Student: How does a binder grip a patch of mostly flexible loops, where acidic and small polar side chains give up favorable contacts with water when buried? The target is a DUF4097 domain-containing protein from Paenibacillus elgii, and the binder is a nanobody.

Target sequence: MLCACTKLQNIQDLWTKQVNIQKSIKPDQIDTIVLDGNNAETVEITQGNSDEILIHLSGNASSKIADGVNVNAETSANTLTLGIHPLDGSENGVTLSDLNLTIQLPEKRWSSIHAKATHGNLHVARIKTDELLLNTSSGSIKTEKLETGKLELTTKYGAALVSSIQGDSIALQTQTGNIEASDFKAKPSPSIQRTVPLN

Starting nanobody: QVQLVESGGGLVQAGGSLRLSCTASGRTIDNYVMAWFRQAPGKEREFLATVSPSGRNTYYMDSVKGRFTISRDKGKNTVYLQMDSLKPEDTAVYYCTALRDYDEEGEYWGQGTQVTVSS

A model of the two together, with the target as the first chain:
């Protein structure tokens, strides 16, 4: 309907809003990152050029929840816990969001980085850590240019891709999707697994 | 409860195209990853593609990458599978599914739509 074009644009303006949240956190004694990407479509963790931890959440969210969307950051002992938190509209009818989370870490060797997403793609690049644990359900996990001790990637409906990694042990698991590892340098032999597919 | 109904299947010549639709009722599928599977006679069900809730992130198995395109229309509670360059080996019943999150509700499946590709 030609007359509906203006109404459709107005409805779309009422249903989605832009999100642009930036935070910086001094690393102090933090050596462990625990990240819950929640509804993010992409989560990226990379080495940055700053001496602070830089957090950027951007994209679009339903107007119902957009004003309440934030990145919660809590420090306990040496652990920084990060989560995307929808404050409004967190009812049974989960509203649509198209959010991207980027974490830039200072250059140093971390003790542990655990990142989880539900349906988002996880990308981790240029990180040095003793332990890297990455988990998503319906997204792909890509890592590159890592120096780790232990690396563990788990997804269900997506690929687990590793390139240019130096580490002690690697476990890659997907139920459906490709598992690819290339340019790997490790003292112990890498361990690569594929979980039985679900129908 | 979500009910999924696939449509758009049929008979097509090799090299042809079809567009499958999957419409949800009962509840919105806005927060689900949507997927397409297929099952040929005597074979196990084969995963083909996923699309994220936003519609921006997609994943394809190698067997269909470059030929099939998954998409969704948030306003119509509908998911599509555009199938191009069809081959006789694409003959199967095609199923749409709403994939569950880790430990929430179970997966939802449609009844399927038949696609037959003839030479």
């Amino acid at each position: 309907m030609l007359c509906a074009c203006t109404k459709l644009q107005n409805i779309q303006d009422l249903w989605t809003k832009q999100v642009n949240i930036q935070k910086s956190i001094k690393p102090d004694q933090i050596d462990t990152i625990v990240l819950d990407g929640n509804n993010a479509e992409t989560v990226e963790i990379t080495q940055g050029n700053s001496d602070e931890i830089l957090i950027h959440l951007s994209g679009n969210a339903s107007s119902k929840i957009a004003d309440g969307v934030n990145v919660n950051a809590e420090t306990s002992a040496n652990t920084l816990t990060l989560g995307i938190h929808p404050l409004d509209g967190s009812e049974n009818g989960v509203t649509l969001s198209d959010l991207n989370l980027t974490i830039q870490l200072p250059e140093k060797r971390w003790s542990s980085i655990h990142a989880k997403a539900t349906h988002g793609n996880l990308h981790v690049a240029r990180i040095k850590t003793d332990e890297l644990l990455l988990n998503t359900s319906s997204g792909s996990i890509k890592t590159e240019k890592l120096e780790t001790g232990k690396l563990e990637l788990t997804t269900k409906y997506g690929a687990a891709l590793v390139s240019s990694i130096q580490g002690d042990s690697i476990a890659l698991q997907t139920q459906t999707g490709n598992i690819e590892a290339s340019d790997f340098k490790a003292k112990p032999s890498p361990s690569i697994q594929r979980t039985v597919p679900l129908n | 409860q979500v009910q999924l109904v696939e449509s758009g299947g049929g008979l097509v010549q090799a090299g042809g195209s079809l567009r499958l639709s999957c419409t949800a009722s009962g509840r919105t599928i806005d927060n689900y990853v949507m997927a397409w599977f297929r099952q040929a006679p005597g074979k196990e069900r084969e995963f083909l593609a996923t699309v994220s809730p936003s519609g921006r992130n997609t994943y394809y198995m190698d067997s269909v990458k470059g030929r099939f395109t998954i998409s969704r229309d948030k306003g119509k509670n509908t998911v599509y599978l555009q199938m191009d360059s069809l081959k006789p080996e694409d003959t199967a019943v095609y199923y749409c599914t709403a994939l569950r999150d880790y430990d929430e509700e179970g997966e939802y499946w449609g009844q399927g739509t038949q696609v037959t590709v003839s030479s």

Tutor: It has to replace that water with well-placed polar partners and packing. All structures and effects on binding here are computational predictions, not experimental measurements. Numbering runs sequentially along each chain, without an antibody scheme. Each mutant is made from the baseline, the best design so far, and compared with it.

Student: What does Leu99 to Tyr do in the nanobody's CDR3?

Tutor: It ranks lower. Leu99 packs against target Tyr157, whereas the mutant cannot be placed reliably. A larger, stiffer side chain may not fit there.

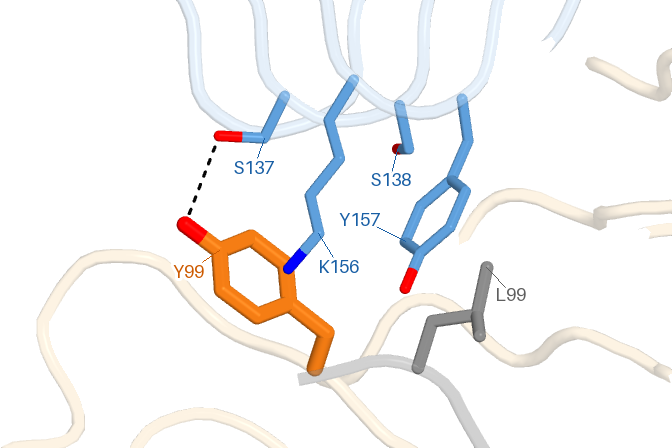
Leu99 to Tyr near target Lys156 and Tyr157, with the old side chain gray, the new one orange and target residues blue. Throughout, dashed lines are the polar contacts of just the one model drawn; only those that persist from model to model count as bonds in the text.

Student: What about Asn57 to Lys in CDR2, with Asp101 to Asn in CDR3?

Tutor: The pair scores below the baseline. Asn57 hydrogen-bonds to both the backbone and side chain of target Glu41, and Asp101 rests on target Thr118. The mutant's position is uncertain. Lysine's long, charged side chain may be a poor substitute for a compact amide, but either mutation could be responsible.

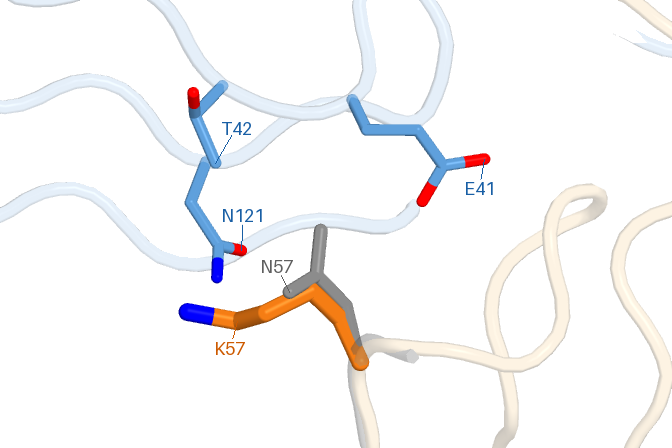
Asn57 to Lys, overlaid on the earlier design's pose, near target Glu41, Thr42 and Asn121.

Student: And Pro53 to Ser in CDR2?

Tutor: This is predicted to destabilize the complex. Proline lies against target His119, and with serine no dependable arrangement emerges. Serine may offer too little surface for packing.

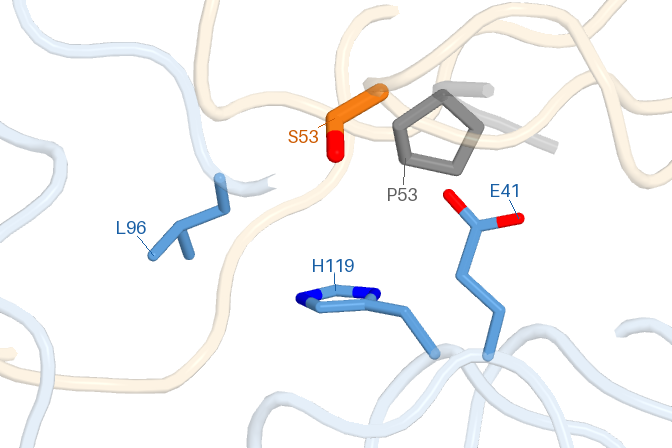
Pro53 to Ser near target Glu41, Leu96 and His119.

Student: Suppose we combine Pro53 to Arg with Arg100 to Gly in CDR3?

Tutor: That ranks higher, and both mutations enter the baseline. Arg53 keeps the packing on target His119 and extends it to target Ser97. Arg100 has no consistent partner, and glycine just grazes His119. Binder Ser54 and Asn57 each lose a contact with target Glu41. Arginine's reach may help at 53, though the pair's effects cannot be separated.

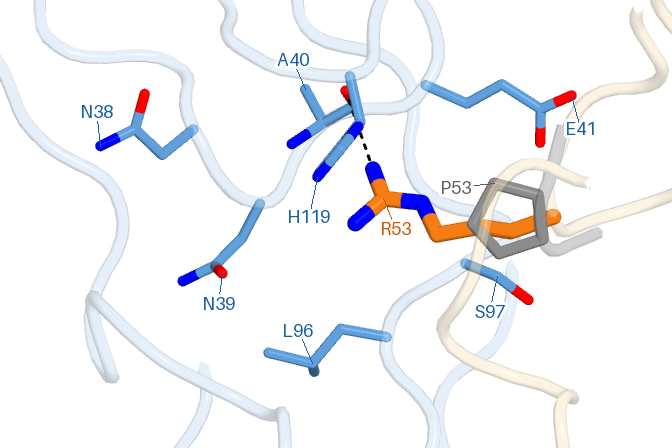
Pro53 to Arg near target Asn39, Glu41, Ser97 and His119.

Student: How does Val33 to Tyr in CDR1 fare with Asn57 to Gly?

Tutor: It scores far below the baseline. Val33 sits against target His119 and Ser138, and Asn57 bonds to target Glu41. The mutant's model is too uncertain to read, but tyrosine could crowd valine's space, and glycine has no side chain to bond with.

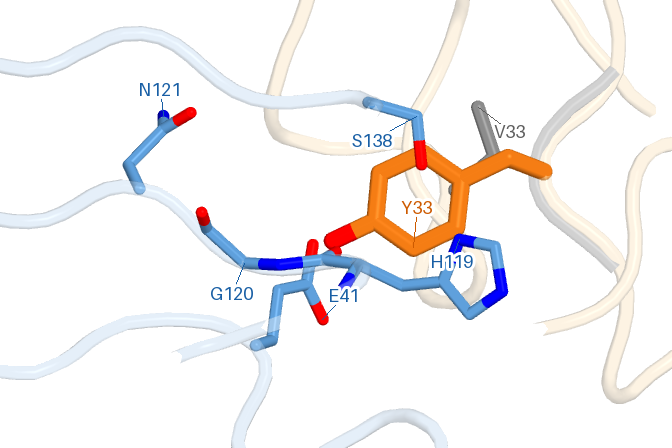
Val33 to Tyr, overlaid on the earlier design's pose, near target His119 and Ser138.

Student: What happens with Thr50 to Phe in CDR2?

Tutor: It is predicted to stabilize the complex and is kept. Threonine hardly reaches target Tyr157, while phenylalanine packs against that ring and target Ser138 and Gly139, apparently filling spare room. Binder Arg53 and Arg56 gain contacts, including hydrogen bonds to target Glu41 and Asn100 respectively, while binder Asn31 and Tyr102 each lose a contact.

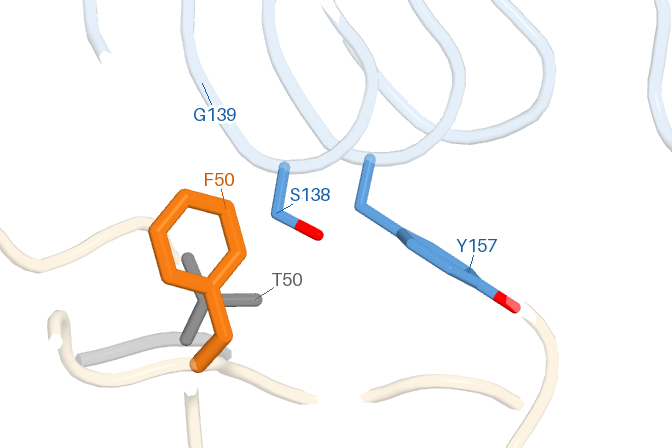
Thr50 to Phe near target Ser138, Gly139 and Tyr157.

Student: And Asp30 to Gly in CDR1, Tyr59 to Phe in CDR2 and Tyr102 to Pro in CDR3 together?

Tutor: The trio scores above the baseline, so all three carry forward. Gly30 gives up faint contact with target Val94 and Thr95. Phe59 still covers target Gly158, Ala159 and Gly177, but lacks tyrosine's hydrogen bond to the backbone of target Asn178. Pro102 packs on target Ser137, where tyrosine by now has no stable contact. Binder Asp101 loses a bond to target His119. Proline may steady the loop, but no single mutation can take the credit.

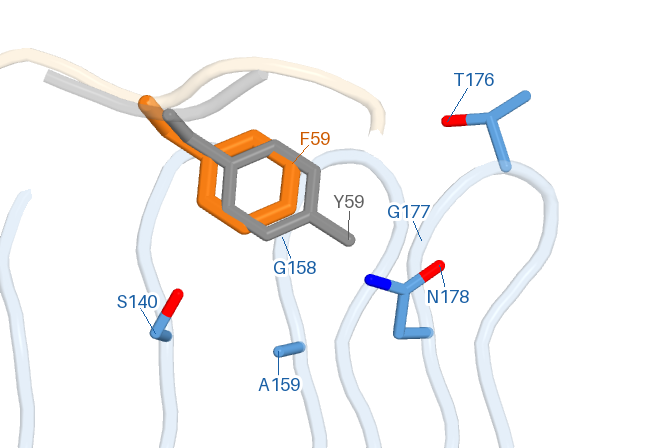
Tyr59 to Phe near target Gly158, Ala159, Gly177 and Asn178.

Student: What about Asn57 to Leu by itself?

Tutor: The mutant ranks lower. Leucine touches target Glu41 but makes neither of asparagine's hydrogen bonds, and binder Ser54 stops packing there. The two side chains are similar in size, so the amide seems to be what matters.

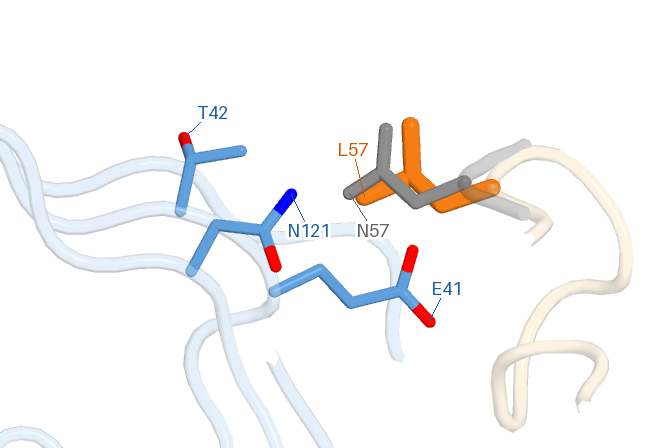
Asn57 to Leu near target Glu41, Thr42 and Asn121.

Student: And Ser54 to His, also in CDR2?

Tutor: It ranks far lower. Serine bonds to target Glu41 through both its hydroxyl and its backbone. Histidine instead bonds to the backbone of target Leu96 and Ser97, while still touching target Asp98, and binder Pro102 gains packing on target Thr118. These contacts apparently cannot replace the hold on Glu41.

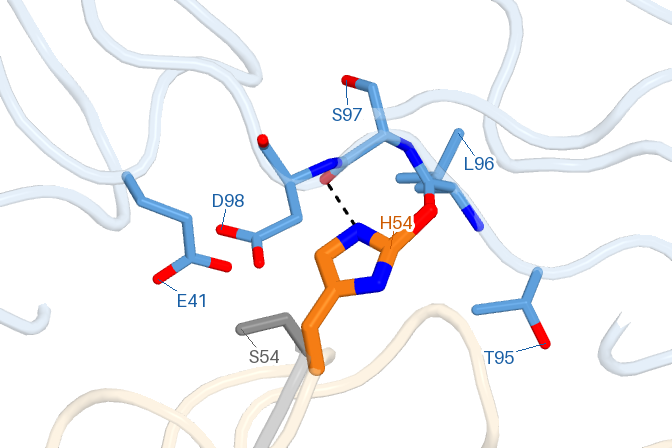
Ser54 to His near target Glu41, Leu96, Ser97 and Asp98.

Student: What comes of Asn31 to Gln in CDR1 with Leu99 to Thr?

Tutor: They are predicted to destabilize the complex greatly. Asn31 bonds to the backbone of target Gly89 and packs on target Thr95, while Leu99 meets target Tyr157. No trustworthy placement remains. Glutamine may overreach, or threonine may offer too little nonpolar surface.

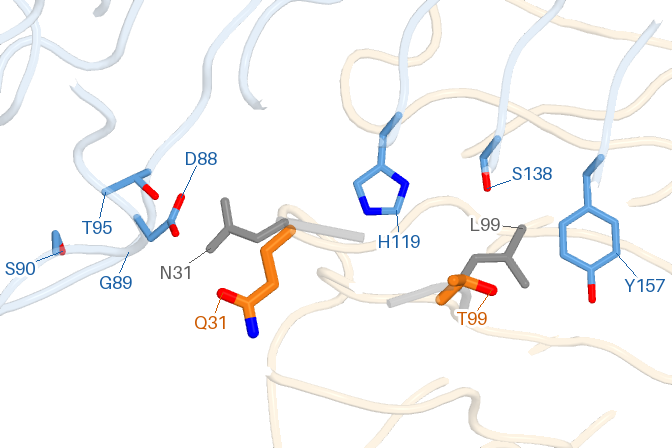
Asn31 to Gln and Leu99 to Thr near target Gly89, Thr95 and Tyr157.

Student: How about Asp103 to Thr in CDR3?

Tutor: That scores below the baseline. Aspartate forms a salt bridge with target Lys116, whereas neutral threonine finds no lasting partner. Binder Pro102 picks up target Thr118, but the lost charge pair probably matters more.

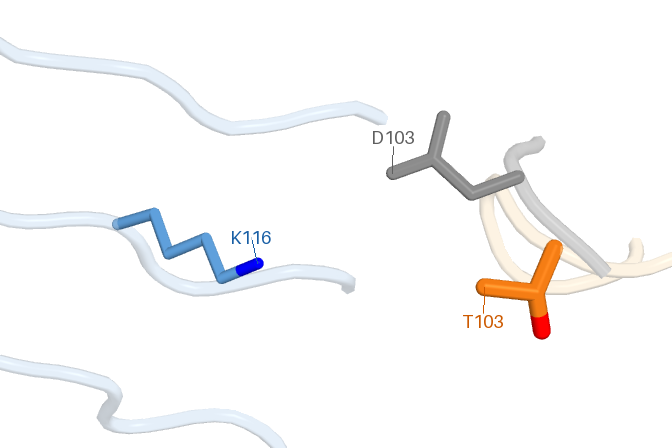
Asp103 to Thr near target Lys116.

Student: And Leu99 to Gln with Gly100 to Pro?

Tutor: This mutant falls far below the baseline in rank. Leu99 packs on target Tyr157 and Gly100 skims target His119, but the new contacts cannot be established. Glutamine would put a polar group against the ring, and proline restricts the backbone. Either could disturb CDR3.

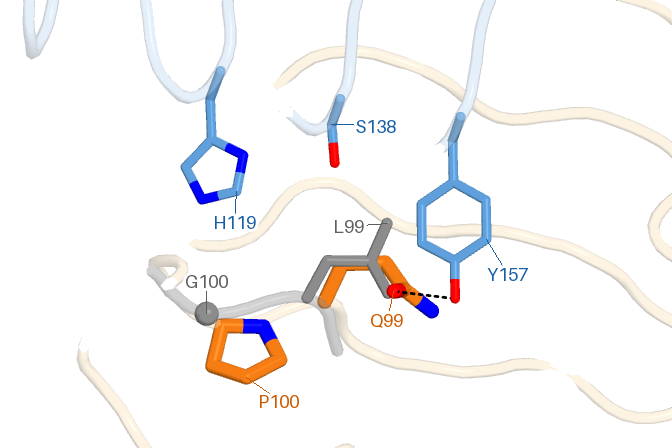
Leu99 to Gln and Gly100 to Pro near target His119, Ser138 and Tyr157.

Student: What if CDR2 takes Arg56 to Tyr and Phe59 back to Tyr?

Tutor: The combination ranks lower. Arg56 makes a salt bridge with target Asp98 and a hydrogen bond to target Asn100, while tyrosine only brushes Asp98. Tyr59 keeps the ring's packing and recovers the bond to target Asn178. The lost salt bridge is the likelier cause, though it is not tested alone.

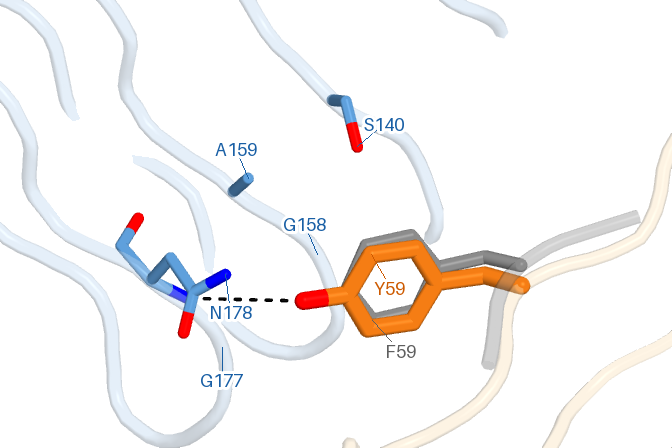
Phe59 to Tyr near target Gly158, Ala159, Gly177 and Asn178.

Student: What about Arg27 to Tyr in CDR1, plus Ser54 to Asp and Asp101 to Glu?

Tutor: Together they score far lower. In the baseline, Arg27 has no regular partner, Asp101 lightly touches target Thr118 and His119, and Ser54 bonds to target Glu41. The mutant has no convincing orientation. Repulsion between the new aspartate and the target's Glu41 and Asp98 is a plausible explanation.

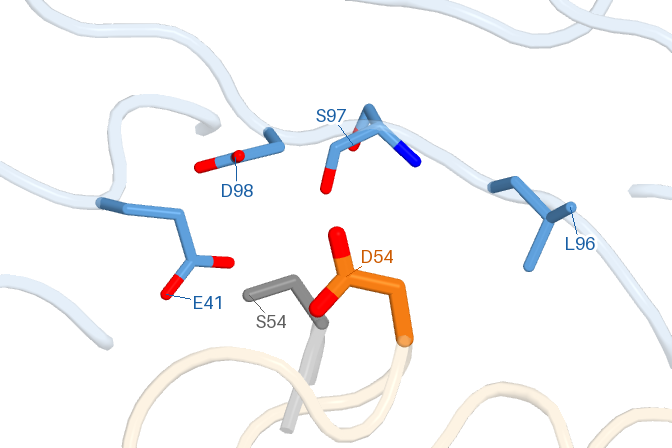
Ser54 to Asp near target Glu41, Leu96, Ser97 and Asp98.

Student: And Asn31 to Asp, Leu99 to Met and Asp101 to Phe?

Tutor: A large destabilization is predicted. Asp31 lies against target Val94 and Thr95 without asparagine's bond to target Gly89. Met99 still meets target Tyr157, and Phe101 packs more fully on target Thr118 and His119. Binder Ser54 and Pro102 each lose a packing contact. Aspartate cannot donate asparagine's hydrogen bond, which may contribute, but the blame is unresolved.

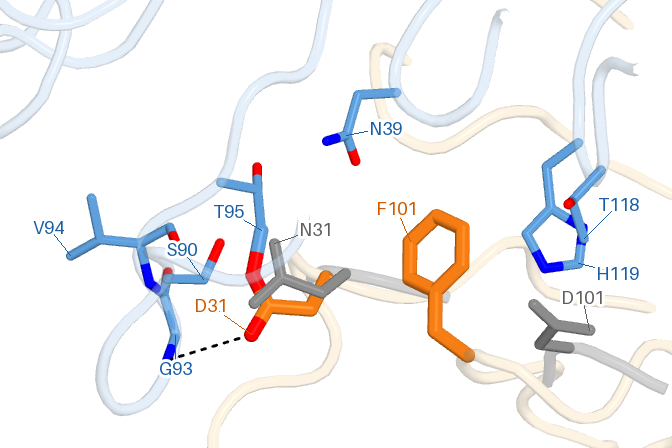
Asn31 to Asp and Asp101 to Phe near target Val94, Thr95, Thr118 and His119.

Student: How do Gly100 to Tyr and Glu107 to Asp, both in CDR3, turn out?

Tutor: They rank higher and join the baseline. Where glycine only grazes target His119, Tyr100 bonds to it through its own backbone. The shorter Asp107 loses glutamate's salt bridge with target Lys156 and hydrogen bond to target Tyr157. However, the backbone of binder Glu105 now bonds to Tyr157, and binder Pro102 shifts from target Ser137 to Thr118. The loop seems to settle differently, through either mutation or both.

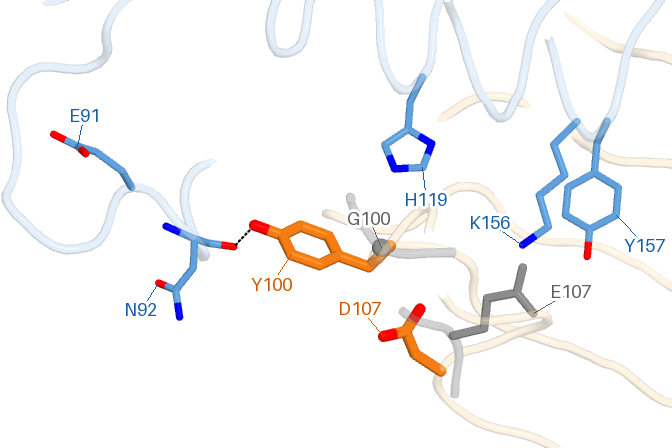
Gly100 to Tyr and Glu107 to Asp near target Glu91, His119, Lys156 and Tyr157.

Student: What does Tyr100 to Phe do?

Tutor: It scores far below the baseline. The backbone bond to target His119 fades to a light touch. Binder Asn31, Arg53 and Pro102 lose hydrogen bonds to target Thr95, Asn39 and Lys156 respectively, while binder Thr28 gains packing on target Gly93. Only a hydroxyl is removed, and the contacts do not explain why it matters so much.

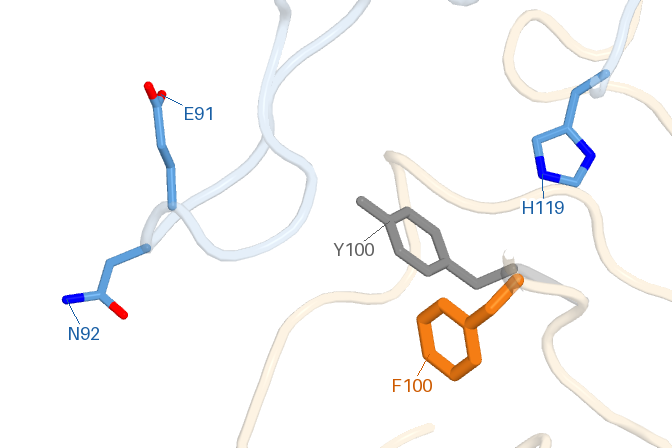
Tyr100 to Phe near target Glu91, Asn92 and His119.

Student: And Phe59 to Leu with Tyr100 to Thr?

Tutor: The pair ranks much lower. Leucine keeps only target Gly158 from the ring's footprint, and threonine loses the backbone bond to target His119. Binder Met61, Asp101 and Pro102 gain contacts, but Asn31, Arg53 and Asn57 lose some. Both smaller side chains may contribute, and threonine's hydroxyl does not appear to stand in for tyrosine's.

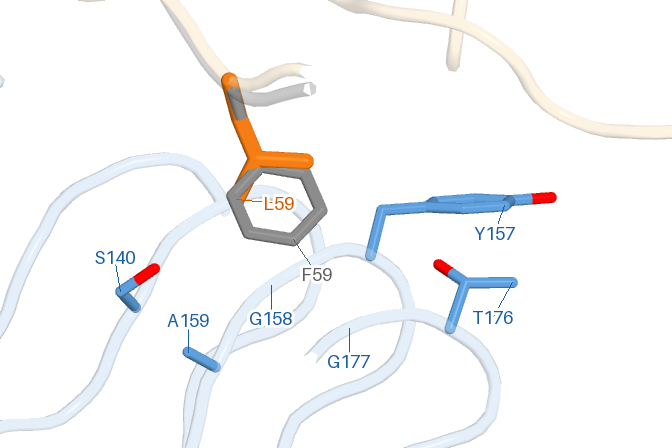
Phe59 to Leu near target Gly158, Ala159 and Gly177.

Student: Which design is best overall?

Tutor: The one combining Asp30 to Gly, Thr50 to Phe, Pro53 to Arg, Tyr59 to Phe, Arg100 to Tyr, Tyr102 to Pro and Glu107 to Asp. It ranks far higher than the start, and its interface is modelled with confidence.

Final nanobody: QVQLVESGGGLVQAGGSLRLSCTASGRTIGNYVMAWFRQAPGKEREFLAFVSRSGRNTFYMDSVKGRFTISRDKGKNTVYLQMDSLKPEDTAVYYCTALYDPDEEGDYWGQGTQVTVSS

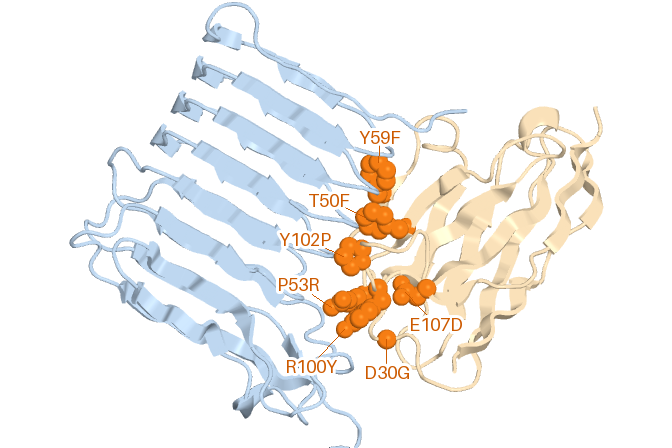
The final complex, with the target pale blue, the binder pale orange and side chains that differ from the start as orange spheres.

Student: So what does this target want from a binder?

Tutor: The predictions favor compact, neutral hydrogen-bonding side chains around target Glu41, supplied by binder Ser52, Ser54 and Asn57. Binder Arg56 complements target Asp98, Arg53 reaches target Asn39, and Asn31 bonds to the target loop around Thr95.

They also favor nonpolar packing around target Tyr157, from binder Phe37, Phe47, Phe50 and Leu99. Binder Val33 fits against target His119 and Ser138, and an aromatic ring at 59 covers the small target residues Gly158, Ala159 and Gly177. In CDR3 they prefer tyrosine at 100 and, where tested, aspartate at 103, with backbone bonds reaching target His119, Lys156 and Tyr157.

They argue against bulk at binder position 54, losing the amide at 57, tyrosine at 99 and removing the hydroxyl from Tyr100. Less certainly, because those mutations come in groups, they discourage an acid at 54, polar side chains at 99, a large ring at 33 and giving up the positive charge at 56.